Biochemist: The target is an Rrf2 family transcriptional regulator from Bacteroidota: MNNVQFATYLHILVLLELNEGSLLSSSYISESININAAIVRKAVGELRQAGLVESKEGKGGGTRLSKAAKEILLSDIYKVINGVSILGKTNSPNPKCPIGKQINSHIIHLYSETEKSLVNHLQKITLEEFAGQFI

The starting design is a 65-residue minibinder: SDELMRRINATYQEIAQRLGVQSGSPLRKEIWAARRALKELVREGVPPDEVRRAIEEFRRRYLGQ

Where do they meet?

Structural biologist: The binder's first helix lies against the target's Glu20 and Gly21 loop and reaches Arg64. Its second helix faces target Glu17, Leu18, Glu20, Ala68, Lys70 and the stretch from Glu128 to Ile135. All structures and binding effects here are computed, with no experimental test.

Biochemist: In the binder's first helix, Asp2 touches target Gly21 and forms a salt bridge with Arg64. What does Asp2Asn do?

Structural biologist: It is predicted to be deleterious, and the mutant has no reliable placement. Asparagine is similar in size but uncharged, so the salt bridge probably matters.

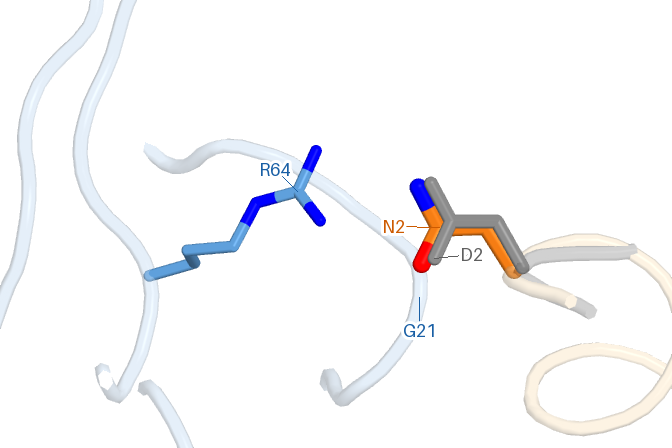
Asp2Asn overlaid on the earlier pose near target Gly21 and Arg64, with the old side chain gray, the new one orange and target residues blue. Here and below, any dashes link polar atoms that lie close in one sampled model; the description keeps to bonds found in a majority of the models.

Biochemist: Binder Arg6 hydrogen-bonds to the target's Gly21 backbone, and Arg35 engages both the charge and backbone of target Glu17. How about Arg6Gln/Arg35Phe?

Structural biologist: That scores below the start, with no dependable pose. Phenylalanine cannot supply those polar interactions, though either substitution could be responsible.

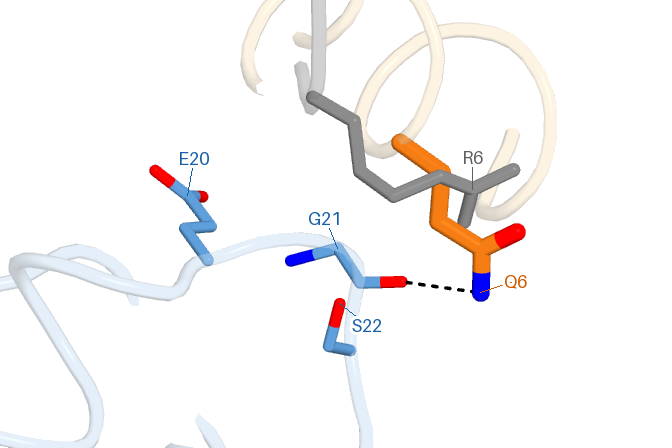
Arg6Gln beside target Glu20, Gly21 and Ser22.

Biochemist: And Arg6Pro/Arg28Pro? Besides the Gly21 contact, this involves binder Arg28, which rests against target Ile135.

Structural biologist: Predicted affinity decreases, and the binding mode is uncertain. Both positions are helical, so proline may disturb either helix.

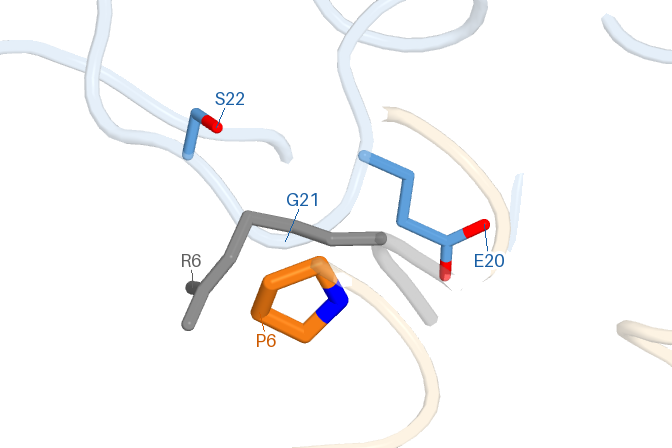
Arg6Pro with target Glu20, Gly21 and Ser22.

Biochemist: Binder Lys39 forms salt bridges with target Glu17 and Glu20. What happens with Arg6His/Lys39Arg?

Structural biologist: It comes out behind in the prediction, without a trustworthy pose. Position 39 stays positive, so perhaps shape matters there, or histidine cannot reach the target's Gly21 backbone.

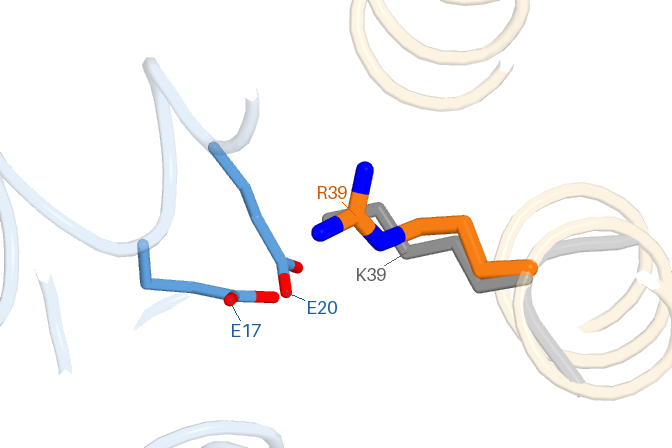
Lys39Arg overlaid on the earlier pose near target Glu17 and Glu20.

Biochemist: Ser23, in the binder's loop, hydrogen-bonds to the backbone of target Gln133. What about Arg6His/Ser23Tyr?

Structural biologist: Predicted affinity is lower, and the contacts are unresolved. Tyrosine may be too bulky. Each mutant replacing Arg6 has fallen behind, but always with another substitution present.

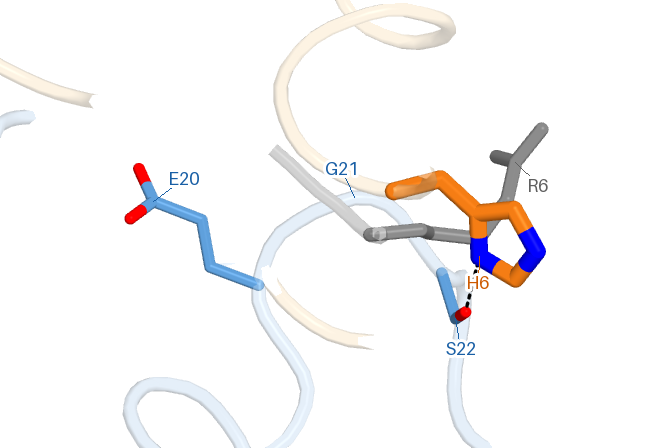
Arg6His near target Glu20, Gly21 and Ser22.

Biochemist: Trp32, in the second helix, nestles against target Leu18, Glu128, Ala131 and Gly132. How does Trp32Tyr fare?

Structural biologist: It scores below the start and cannot be placed confidently. The smaller ring probably covers this partly nonpolar patch less well.

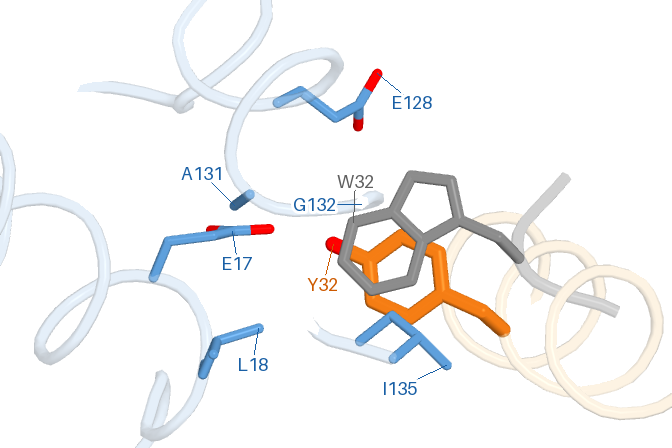
Trp32Tyr among target Leu18, Glu128, Ala131 and Gly132.

Biochemist: Further along, binder Glu40 pairs with target Lys70. Binder Arg43 pairs with target Glu20 and touches Ala68, close to Lys70. What does Glu40Asp/Arg43Tyr give?

Structural biologist: Predicted affinity increases, making this the best design so far. Asp40 keeps the salt bridge, while Tyr43 hydrogen-bonds to Glu20 and lies against it and Ala68. Removing a positive charge near Lys70 may help, but this mutant cannot separate the substitutions. Both carry forward.

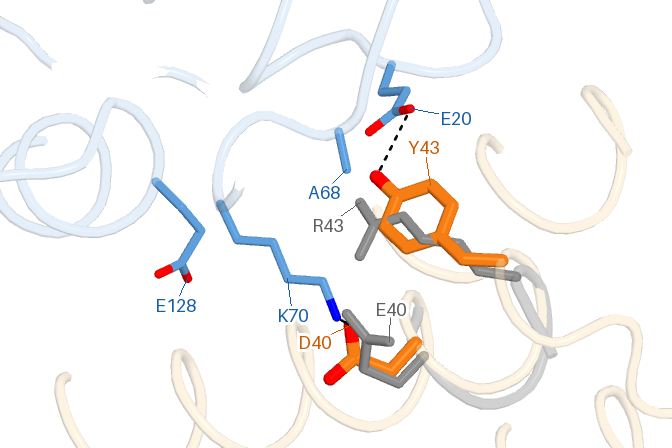
Glu40Asp/Arg43Tyr with target Glu20, Ala68 and Lys70.

Biochemist: Binder Arg28 now hydrogen-bonds to the target's Ile135 backbone, and Trp32 to target Glu128 while covering its patch. What about Arg28Phe/Trp32Lys?

Structural biologist: The pair is predicted to be deleterious. Phe28 meets target Phe134 and Ile135, but Lys32 contacts only Gly132. Binder Ser23 and Arg35 also lose their bonds to the target. I suspect the missing tryptophan ring, though its effect isn't isolated.

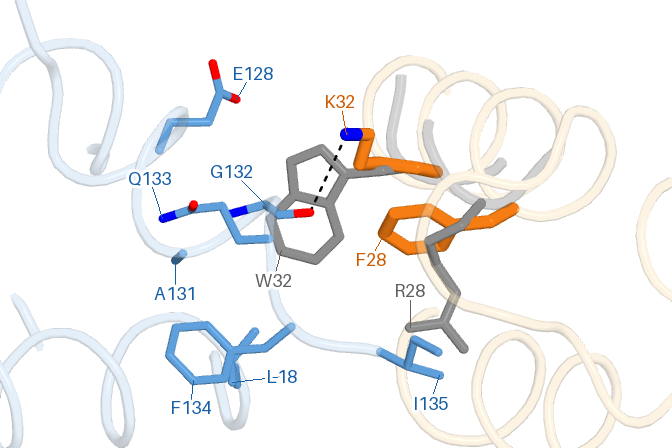
Arg28Phe/Trp32Lys near target Leu18, Gly132, Phe134 and Ile135.

Biochemist: In the first helix, Asn9 hydrogen-bonds to the target's Glu20 backbone. And Asn9Val?

Structural biologist: It is predicted to be about neutral and isn't kept. Valine leans on Glu20, while binder Lys39 loses its packing there. The new nonpolar contact may roughly offset the losses.

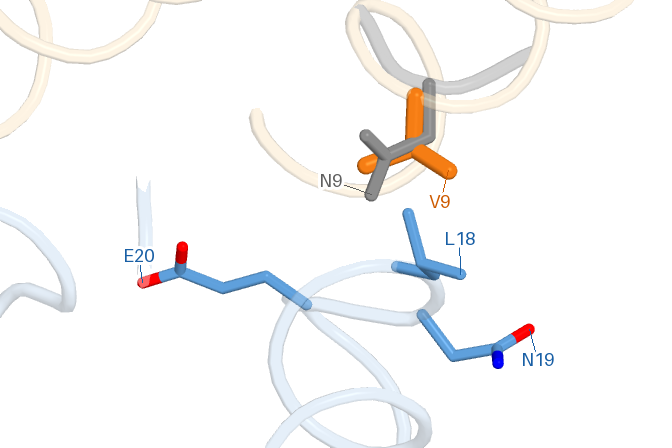
Asn9Val beside target Leu18, Asn19 and Glu20.

Biochemist: A turn away, binder Met5 also touches target Glu20. What does Met5Pro do?

Structural biologist: Predicted affinity is far lower, and no convincing pose emerges. Proline lacks the backbone hydrogen used in helical bonding, so it probably distorts the segment carrying binder Asp2 and Arg6.

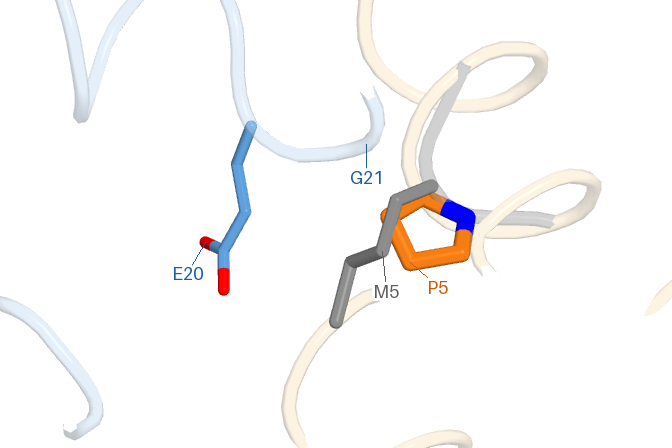
Met5Pro overlaid on the earlier pose near target Glu20 and Gly21.

Biochemist: Trp32Leu/Lys39Asn changes the ring over target Leu18 and the lysine bridging target Glu17 and Glu20. How does it compare?

Structural biologist: It scores far below the best design so far, with no reliable placement. Leucine offers less surface and asparagine no charge, and either loss could contribute.

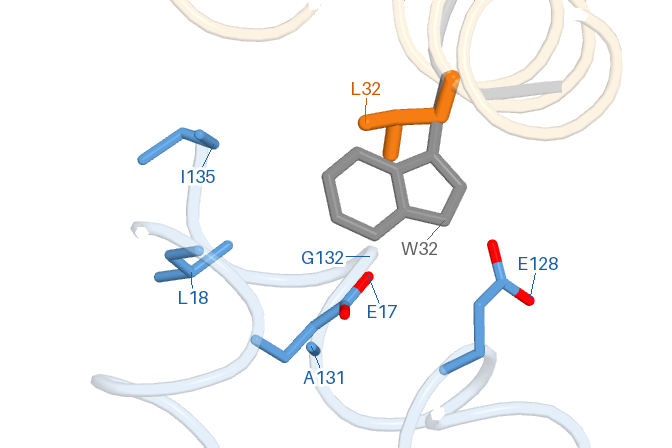
Trp32Leu overlaid on the earlier pose near target Leu18, Glu128, Ala131 and Gly132.

Biochemist: Binder Arg36 lies against target Glu128 in a salt bridge. What about Asn9Val/Arg36Ala, which also revisits the contact with the Glu20 backbone?

Structural biologist: It comes out ahead in the prediction, and both substitutions are kept. Val9 rests on Glu20, and Ala36 only grazes Glu128. Binder Lys39 gains a salt bridge to Glu128 as Trp32 loses its hydrogen bond there, and Arg28 now packs against target Phe134. Since Asn9Val alone is neutral, Arg36Ala probably drives the gain, perhaps by freeing Glu128 for Lys39.

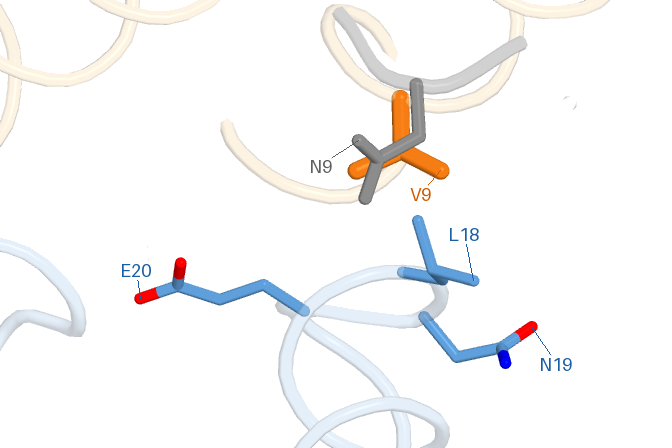
Asn9Val with target Leu18, Asn19 and Glu20.

Biochemist: Tyr12, in the first helix, just brushes target Phe134, and binder Ser23 still bonds to the target's Gln133 backbone. And Tyr12Arg/Ser23Pro?

Structural biologist: That is predicted to be strongly deleterious, leaving the pose uncertain. Proline removes the serine hydroxyl and may reshape the loop, although the arginine could share the blame.

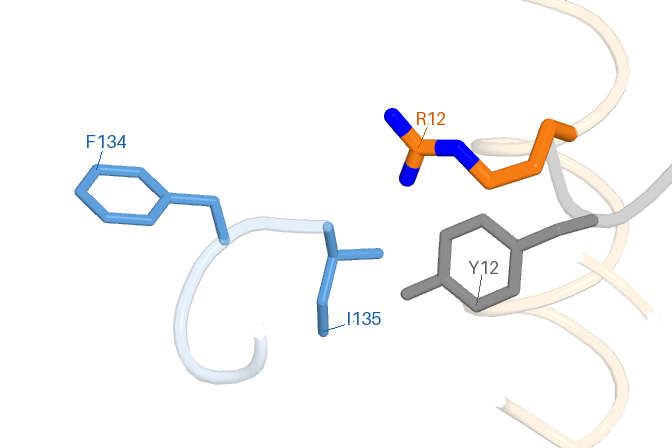
Tyr12Arg near target Phe134 and Ile135.

Biochemist: Binder Arg28 now lies along the target's tail, hydrogen-bonding to the backbones of Gly132, Gln133 and Phe134. What does Arg28Val do?

Structural biologist: Predicted affinity is higher, so valine carries forward. It touches only target Ile135, and the contacts alone don't explain the gain. Possibly arginine's bonds fail to repay the cost of immobilizing it and stripping away its water.

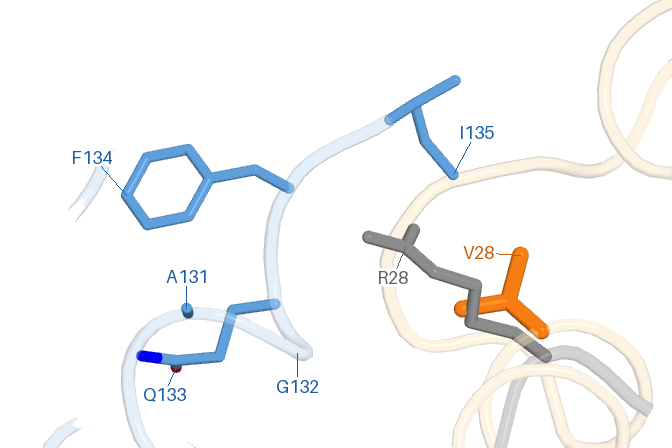
Arg28Val beside target Ala131 through Ile135.

Biochemist: With binder Val28 against target Ile135, what about Val28Leu?

Structural biologist: It is predicted to be beneficial and becomes the best design so far. Leucine reaches target Gln133 as well as Ile135, though binder Lys39 loses its packing against target Glu20. Longer reach and a stronger preference for helices may both help.

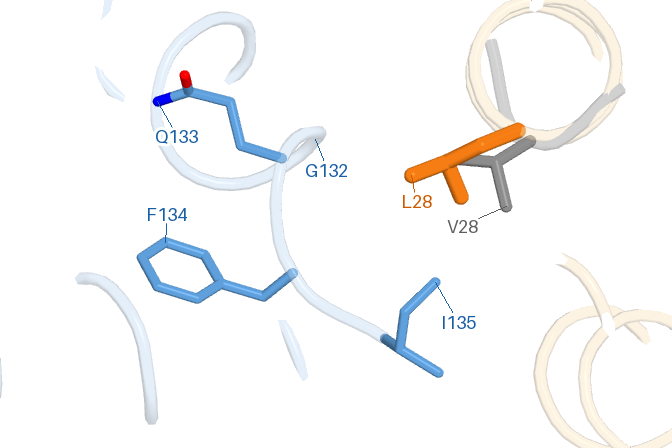
Val28Leu beside target Gly132 through Ile135.

Biochemist: Binder Met5 touches target Glu20, while Tyr43 hydrogen-bonds to that glutamate and rests on target Ala68. How does Met5Leu/Tyr43Arg fare?

Structural biologist: It comes out behind in the prediction. Leu5 contacts target Glu20 and Gly21. Arg43 pairs with Glu20 and keeps the Ala68 contact, but sits near target Lys70, and binder Lys39 loses its bridge to Glu128. Charge repulsion is plausible, though Met5Leu may contribute.

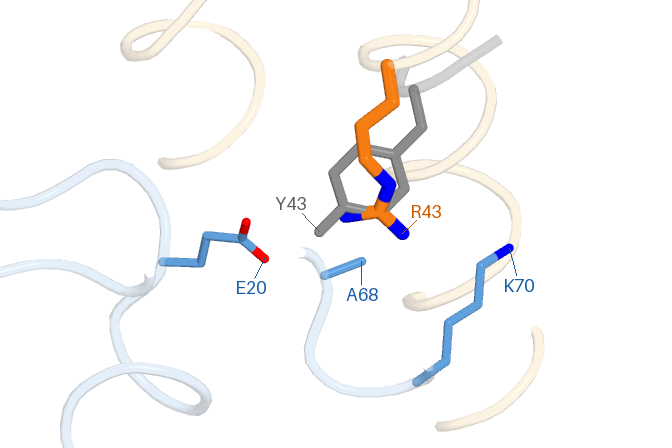
Tyr43Arg with target Glu20, Ala68 and Lys70.

Biochemist: And Tyr43Lys alone, at that same contact with Glu20 and Ala68?

Structural biologist: Predicted affinity decreases sharply. Lys43 forms a salt bridge with Glu20 but leaves Ala68. Binder Lys39 again loses target Glu128, although Tyr12 gains a hydrogen bond to the target's Phe134 backbone. An uncharged ring seems to suit this spot better than a positive side chain.

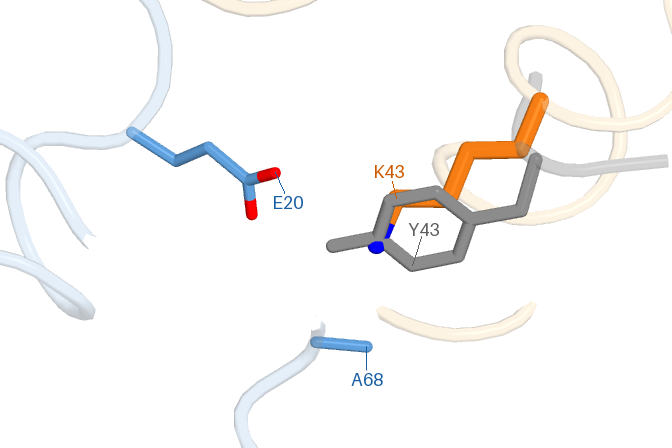
Tyr43Lys with target Glu20 and Ala68.

Biochemist: Which design is best overall?

Structural biologist: Asn9Val/Arg28Leu/Arg36Ala/Glu40Asp/Arg43Tyr, which scores far above the start and has a confidently predicted interface: SDELMRRIVATYQEIAQRLGVQSGSPLLKEIWAARAALKDLVYEGVPPDEVRRAIEEFRRRYLGQ

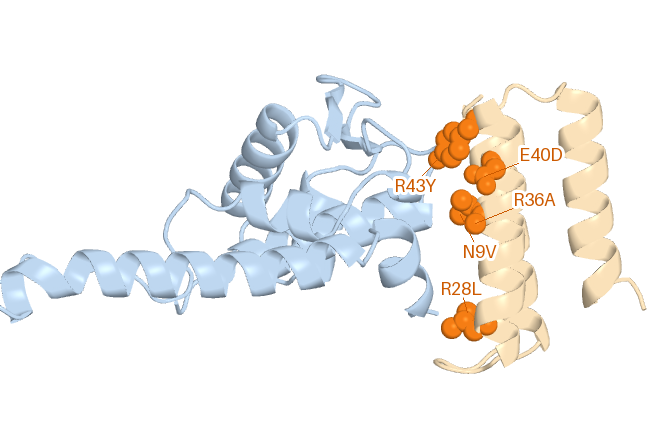
The final complex, with the target pale blue, the binder pale orange and side chains that differ from the start as orange spheres.

Biochemist: So what does this target want from a binder?

Structural biologist: On the binder's second helix, the predictions favor a large ring, Trp32, over target Leu18, Ala131 and Gly132, and an aliphatic Leu28 against Ile135. They favor positive Arg35 and Lys39 facing the target's glutamates, a small residue at 36, an acid at 40 for target Lys70, and tyrosine at 43.

On the first helix, they favor negative Asp2 opposite target Arg64, with binder Met5, Arg6 and the more tolerant position 9 lining the target's Glu20 and Gly21 loop. Binder Ser23 holds the target's Gln133 backbone. Support for Arg6, Ser23, Arg35, Lys39 and Asp40 comes only from contacts and paired substitutions. The predictions argue against prolines at the interface, smaller side chains at 32 and a positive charge at 43.